The site on this adenylyl-sulfate kinase from Planctomycetia posed a mixed chemical problem. Leucines and alanines on two helices offered nonpolar surface, while the adjoining loops and helix ends presented backbone groups and charged side chains that are costly to bury without a partner. The binder was a nanobody, numbered here sequentially along its chain and not by an antibody scheme. All structures and binding outcomes below were computed predictions, not measurements.

Target sequence: MLIAMAGLPGSGKSTLASRLAEALGGVVLSKDVVRAALFAPSVLDYSAAQDEIAMSAVYRAADYILRADPGRAVFLDGRTFSKPGQLDAPIALAASLNQPLQVIECACSDTLACARLEADHRAGTHPAGNRTPEMYAGVRAAAVPLTVPRLTLDTGALSLEDCVSRALAYLSRH

Starting nanobody: DVQLVESGGGLVQPGGSLRLSCAASESIFSTAFLAWYRQGPGEQRELVAVIFASGLTDYADSVKGRFTISRDNAKNMVYLLMSNLRPEDTAVYYCNRGRRDPWGQGTQVTVSS

Structure prediction before any mutation:
Amino acid sequence: MLIAMAGLPGSGKSTLASRLAEALGGVVLSKDVVRAALFAPSVLDYSAAQDEIAMSAVYRAADYILRADPGRAVFLDGRTFSKPGQLDAPIALAASLNQPLQVIECACSDTLACARLEADHRAGTHPAGNRTPEMYAGVRAAAVPLTVPRLTLDTGALSLEDCVSRALAYLSRH
Amino acid sequence: DVQLVESGGGLVQPGGSLRLSCAASESIFSTAFLAWYRQGPGEQRELVAVIFASGLTDYADSVKGRFTISRDNAKNMVYLLMSNLRPEDTAVYYCNRGRRDPWGQGTQVTVSS
Repeated sequence: MLIAMAGLPGSGKSTLASRLAEALGGVVLSKDVVRAALFAPSVLDYSAAQDEIAMSAVYRAADYILRADPGRAVFLDGRTFSKPGQLDAPIALAASLNQPLQVIECACSDTLACARLEADHRAGTHPAGNRTPEMYAGVRAAAVPLTVPRLTLDTGALSLEDCVSRALAYLSRH
Repeated sequence: DVQLVESGGGLVQPGGSLRLSCAASESIFSTAFLAWYRQGPGEQRELVAVIFASGLTDYADSVKGRFTISRDNAKNMVYLLMSNLRPEDTAVYYCNRGRRDPWGQGTQVTVSS
């Protein structure tokens, strides 16, 4: 199973992806983790080029895993999929595997997203050190609505357990 | 490709019980979930029960409290224990990994007086 985790920074998609991977015996492929592993602090710049390199590695790993084990759940995390064409690569990957792409979108208020980002930044708990309210404002301004079939979860209105339950129902029925 | 073979169907009276089995041709250990589906006469195939890799389960509202799904990863088996059977449970039952595998022949369950 190939699952794209969509949503703006601070929307809770990484937390949900981890919980879903536990329930499904699957794996999370995180762009932010891969980028941090590939680019030492002295060369880490969070550029679009580094982002594409990290995502290229993520997609290649997903292809390898799902060709060996098509029944495994693989979550693509760390890209917002909020820019035009960002879903083109995972759509093409899913098609090459003869599998549907499943999309889960996490949404919340801008206020809640920024509060989560500030808490994570202060605690140093996220692999990407640039996840600030200022970065959020730029990403939000550039975002366009998704038009693909998806599950949309309001992570500000739903508990984490409710999000997990709804996502499991969606993934098993889709 | 995993082949899934259903068995354990039959004719039963209302209120009766059956246990269905699904044998997988290879390991299901890493499979995200397995599910039972049913198709009644002139109906579309519907999800009945699902079991996730964690052991979590979910059921269609029409069978909650009457049916129990389980899996044995060591034996590559999935089971559906059906209790308090009703005439509307009459269907061909299939197991699958979210409609991703070729459908097996299924197993017929008939509930009639």

In the starting model, binder F33 lay against target M1, L171 and S172, and binder F52 against target L24, L168 and S172. Hydrogen bonds joined binder S30, A32 and S54 to target D69, G71 and A23, respectively. Each variant was compared with the current lead, initially this design.

D58E, in CDR2, made a far poorer predicted binder. The aspartate had only grazed target A169 and R173, whereas the longer glutamate rested on A169, and binder R100 lost its hydrogen bond to target Q102. These shifts did not readily explain so large a drop.

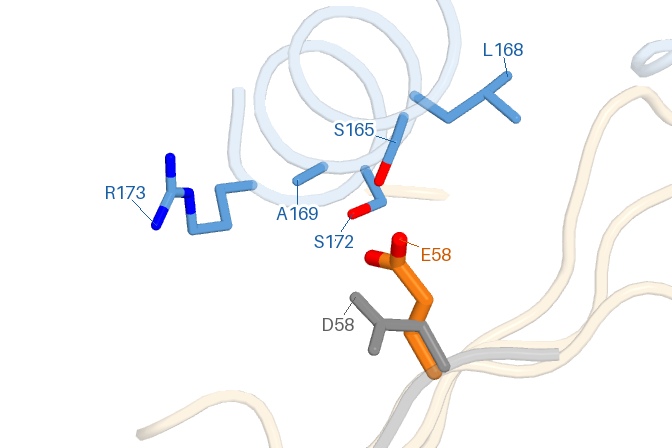
D58E near target A169 and R173, with the old side chain gray, the new one orange and target residues blue. The close-ups each come from a single predicted structure, whose polar contacts are dashed; the text counts only contacts that most of the models share.

S30N with A32W, both in CDR1, ranked much lower, and the complex could not be modelled reliably. Binder A32 had sat against target L24 with its backbone bonded to G71. Tryptophan may have been too bulky there, although the change to the serine that bonded target D69 could also have mattered.

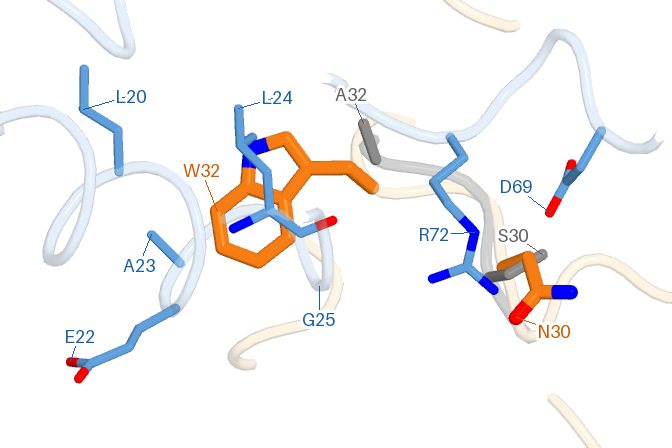
A32W and S30N laid onto the earlier pose, near target L24, G25, D69 and R72.

F52Y alone was far inferior by the score and left the binder's placement uncertain. The mutation added only a hydroxyl to a ring lying against target L24, L168 and S172, which suggested that this largely nonpolar patch lacked room or a partner for it.

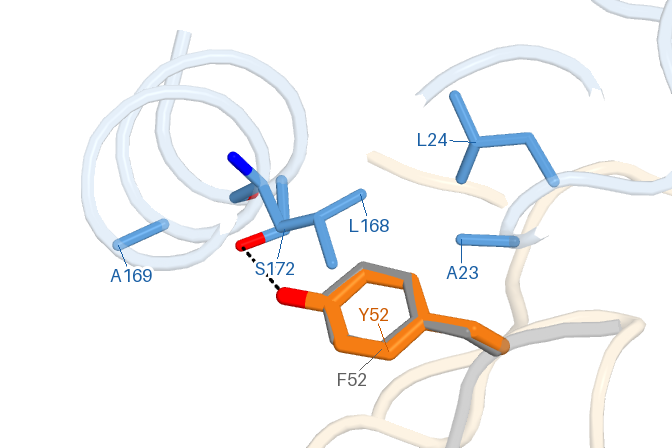
F52Y beside target L24, L168 and S172.

Pairing S30T with F52Y also ranked far lower, with no dependable model of the complex. Threonine kept a hydroxyl that might still have reached target D69, but the tyrosine had been enough to cause such a drop, so little was learned about position 30.

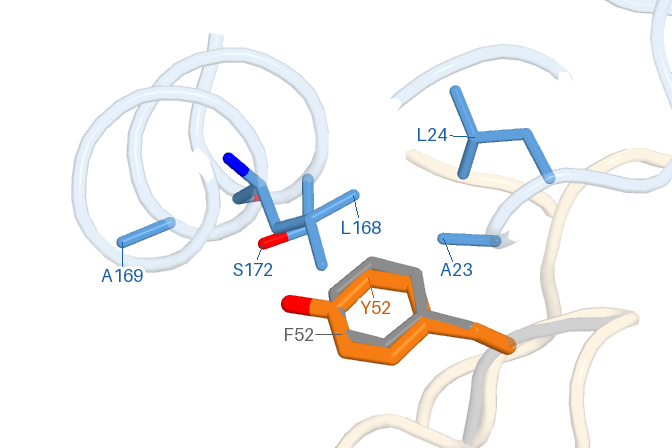
F52Y from the paired variant, laid onto the earlier pose near target L24 and L168.

With F33M and D58E, the modelled interface deteriorated sharply and no clear binding geometry emerged. Methionine replaced the flat ring against target M1, L171 and S172 with a flexible chain. Its own cost was unknown, since D58E had already fared badly alone.

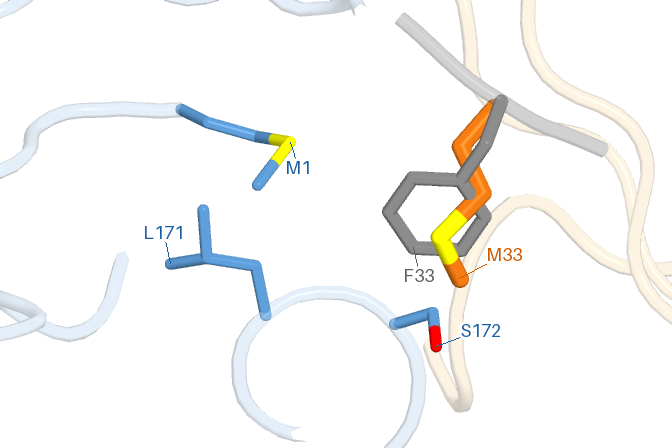
F33M laid onto the earlier pose, beside target M1, L171 and S172.

F52L with D58Y was a much poorer predicted binder, again without a trustworthy pose. Leucine may have covered target L24 and L168 less fully than phenylalanine, and tyrosine removed a negative charge near target R173. Either could have been responsible.

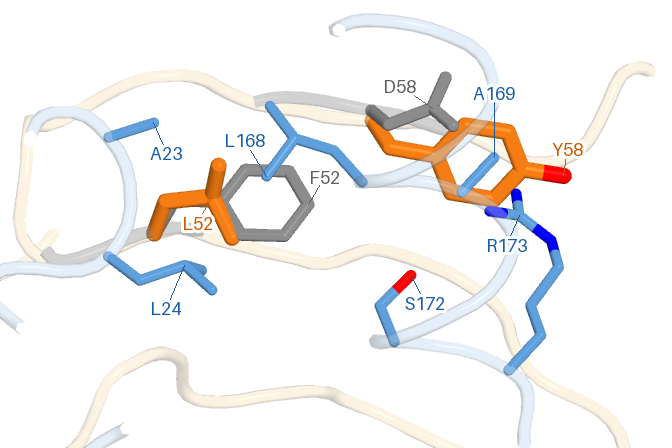
F52L and D58Y laid onto the earlier pose, near target L24, L168 and R173.

G98N with R99N, in CDR3, ranked far higher and became the current lead. Neither original residue had held a steady contact. Binder N98 now lay against target M1 and hydrogen-bonded to the G71 backbone, while binder N99 brushed target S172, R173 and H174. Binder R100 lost its bond to target Q102. The contacts pointed to N98, but removing a positive charge near target R173 may also have helped.

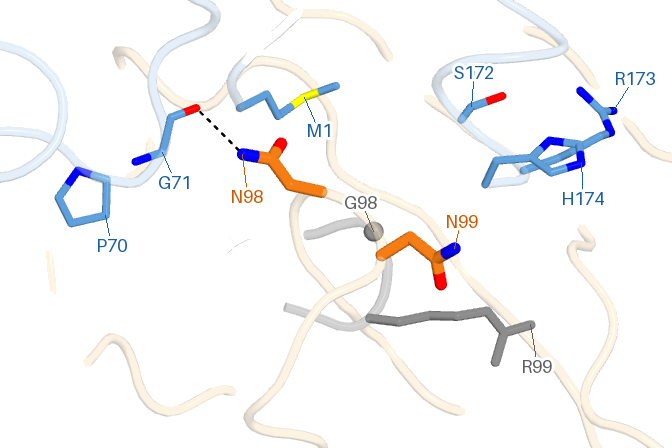
G98N and R99N among target M1, G71, S172, R173 and H174.

R97Y with N99R was greatly inferior by the score, and its position on the target was unresolved. It placed a ring where binder R97 had skimmed target P70 and G71, and restored arginine near target R173. Crowding and charge repulsion were both plausible causes.

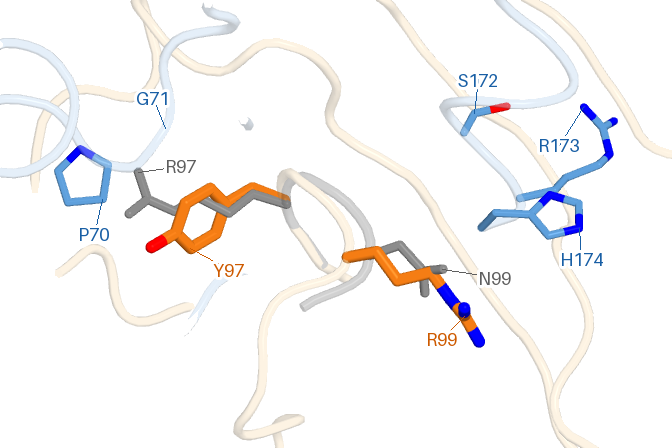
R97Y and N99R laid onto the earlier pose, near target P70, G71 and R173.

S30H with R100F ranked about level with the current lead and was not kept. Histidine exchanged the serine's bond to target D69 for a bond and packing with R72. Phenylalanine still touched target Q99 and P100 but gave up the arginine's contact with M1 and bond to Q99. Binder R97 and N99 gained contacts, while binder N98 lost its hold on target M1 and G71 and binder A53 its bond to target A23, so gains and losses may have cancelled.

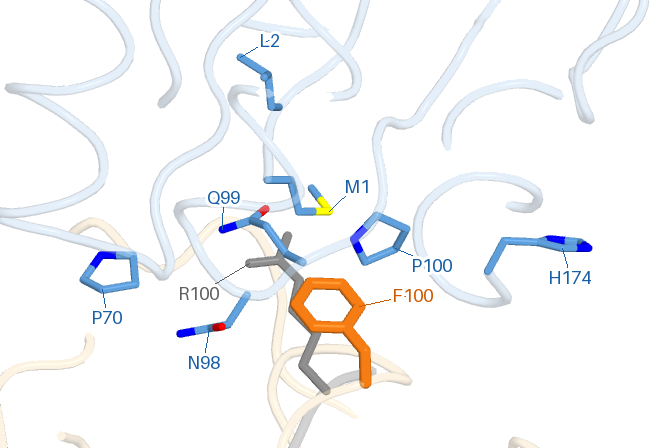
R100F near target M1, Q99 and P100.

Y59F left the score essentially unchanged and was not adopted. The tyrosine had made no lasting contact, and phenylalanine only grazed target R173, so the hydroxyl appeared to matter little.

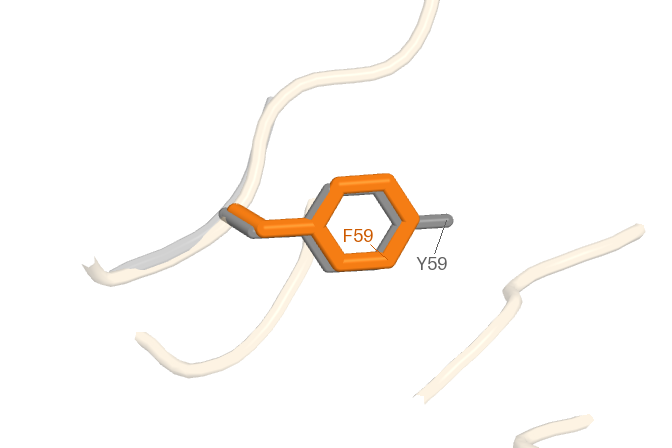
Y59F, with no target residue close enough to be drawn.

S30G with F33Y was a poorer predicted binder. Glycine could not supply the side-chain bond to target D69. Tyrosine stayed against target M1 and S172 and bonded to the S172 backbone, but lost L171. The new bond apparently did not repay these losses.

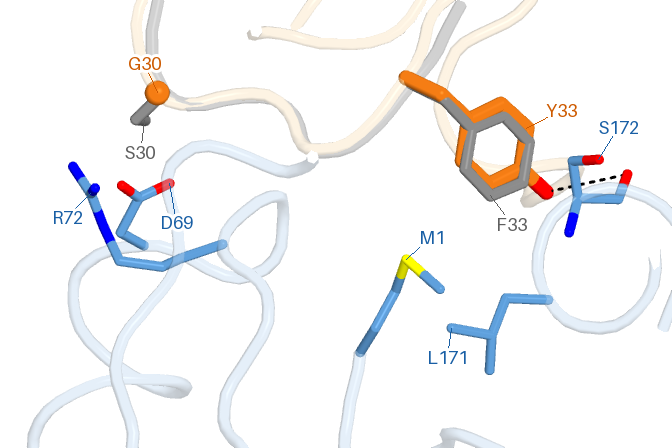
F33Y and S30G near target M1, D69, L171 and S172.

The modelled interface improved with A53N and S54A, and this variant became the current lead. Both CDR2 positions kept their backbone-to-backbone bonds with target A23. Asparagine extended the packing from target L24 to G25, while alanine stayed against A23 without the serine's additional bond. A closer fit at this helix end may have outweighed that bond, though neither mutation was tried alone.

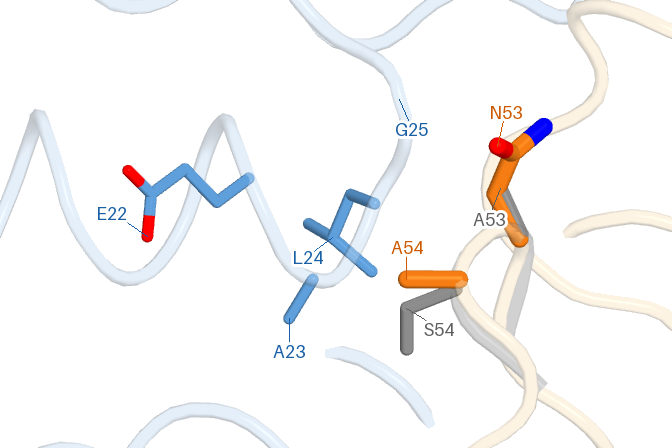
A53N and S54A beside target A23, L24 and G25.

T31N ranked far lower. Threonine had lightly touched target L24 and G71, whereas asparagine lay against R72 and hydrogen-bonded to it. Binder F33, Y37 and R97 gained contacts, the last a salt bridge with target D69. However, binder S30 lost its bond to D69, and binder A32 lost both L24 and its backbone bond to G71. The new contacts seemed to have come at the price of displacing CDR1.

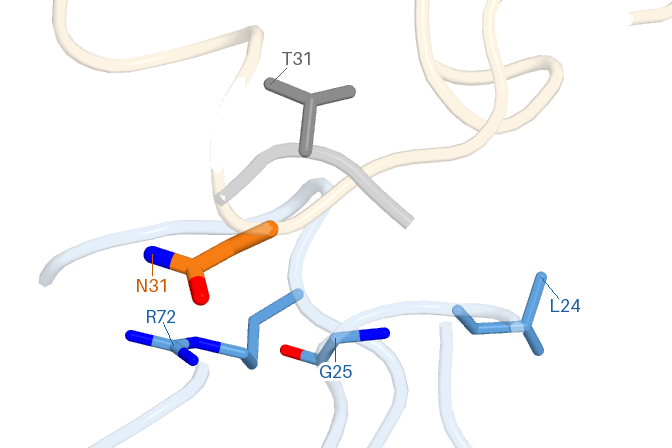
T31N near target L24, G25 and R72, with the old binder laid onto the new pose.

F52L with N53R was far inferior by the score and yielded no reliable arrangement. It removed the ring from target L24 and L168 and introduced a long, charged chain beside L24 and G25. Both variants containing F52L had now dropped steeply, but neither isolated it.

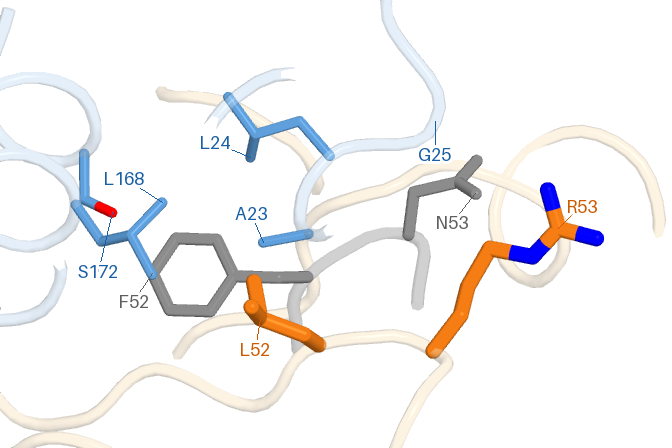
F52L and N53R near target L24, G25 and L168.

F33G with F52Y gave a much poorer predicted binder that could not be placed with confidence. Glycine stripped away the side chain covering target M1 and L171, on top of a tyrosine that had already been damaging alone.

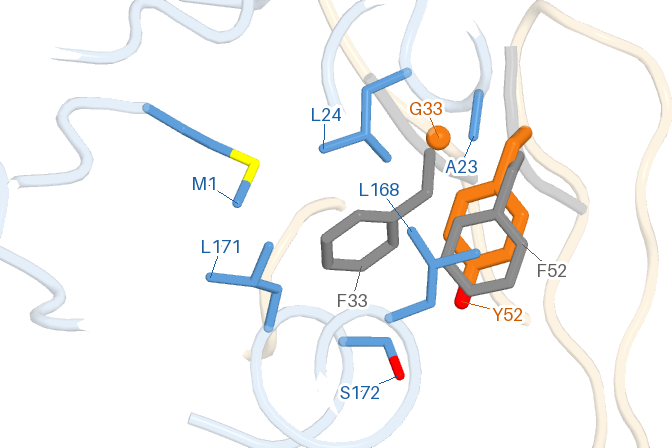
F33G and F52Y laid onto the earlier pose, near target M1, L24, L168 and L171.

Under F52M and N98P, the modelled interface deteriorated severely and the pose became uncertain. Methionine offered target L24 and L168 no aromatic face, and proline lacked the amide side chain that had lain by target M1 and G71. Their effects could not be separated.

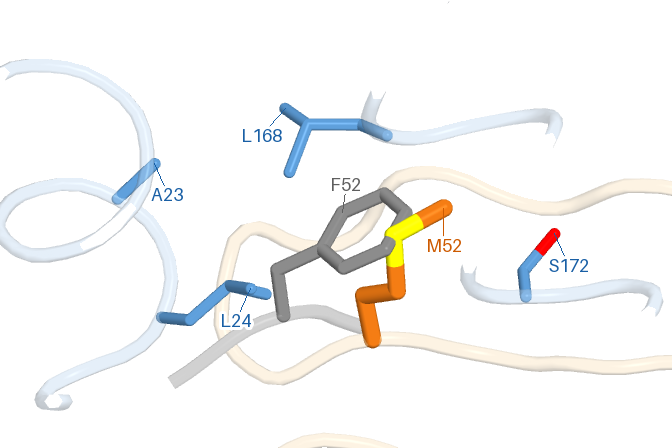
F52M beside target L24, L168 and S172.

R100Q was superior by the score and became the current lead. Glutamine kept the packing on target P100 but not the arginine's bond to the H174 backbone. Binder Y37 gained a bond to the target S172 backbone, binder V50 took over from F52 against S172, and binder R97 settled on target P70. The shorter, neutral side chain may have allowed the nanobody to seat better.

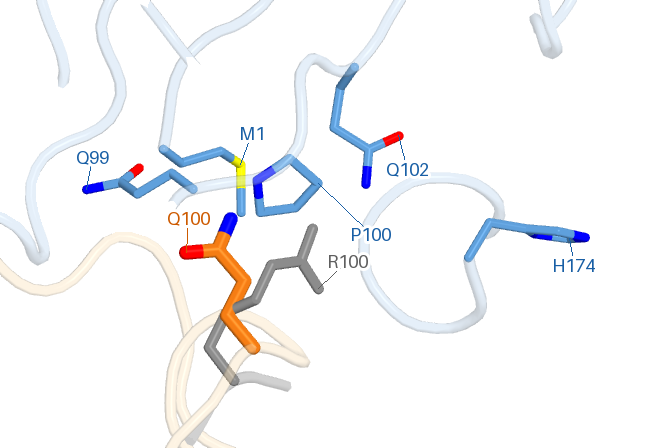
R100Q near target Q99, P100 and H174.

N98Q ranked much lower. Glutamine still touched target M1 and lay against G71, but no longer bonded to its backbone. Binder F52 regained target S172, while binder Y37 lost its bond there, binder R97 left target P70, and a salt bridge between binder D58 and target R173 disappeared. One extra methylene probably put the amide out of register.

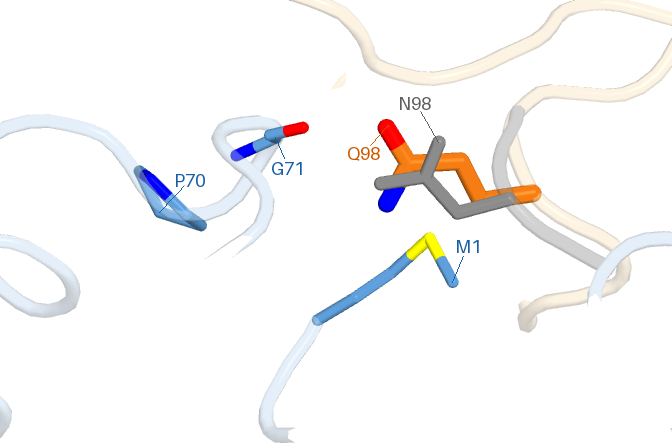
N98Q beside target M1, P70 and G71.

The best design overall carried A53N, S54A, G98N, R99N and R100Q. It ranked far higher than the start, and its interface was predicted with confidence.

Final nanobody: DVQLVESGGGLVQPGGSLRLSCAASESIFSTAFLAWYRQGPGEQRELVAVIFNAGLTDYADSVKGRFTISRDNAKNMVYLLMSNLRPEDTAVYYCNRNNQDPWGQGTQVTVSS

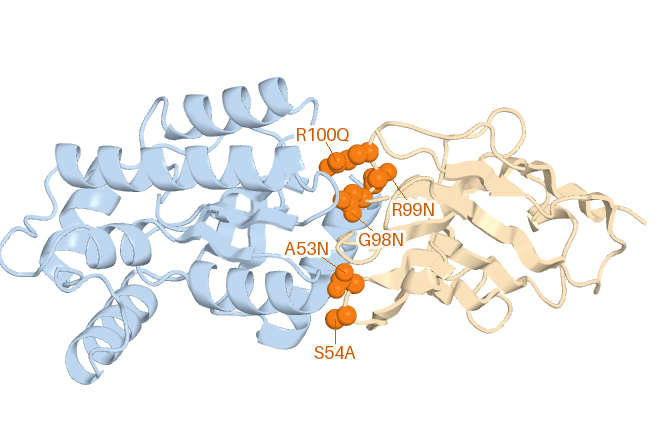
The final complex, with the target pale blue, the binder pale orange and side chains that differ from the start as orange spheres.

The predictions favored a nonpolar core of binder F52 on target L24 and L168 and binder F33 on target M1 and L171. Around it, they favored short side chains and backbone hydrogen bonds: binder A32 at target G71, binder N53 and A54 along target A23 to G25, and binder N98 reaching the G71 backbone. Binder S30 and D58 supplied polar partners for target D69 and R173, and neutral amides suited binder positions 99 and 100. The clearest things to avoid were a hydroxyl on the ring at binder position 52, an extra methylene at 58 or 98, and asparagine at 31, where new contacts did not make up for those lost by the rest of CDR1.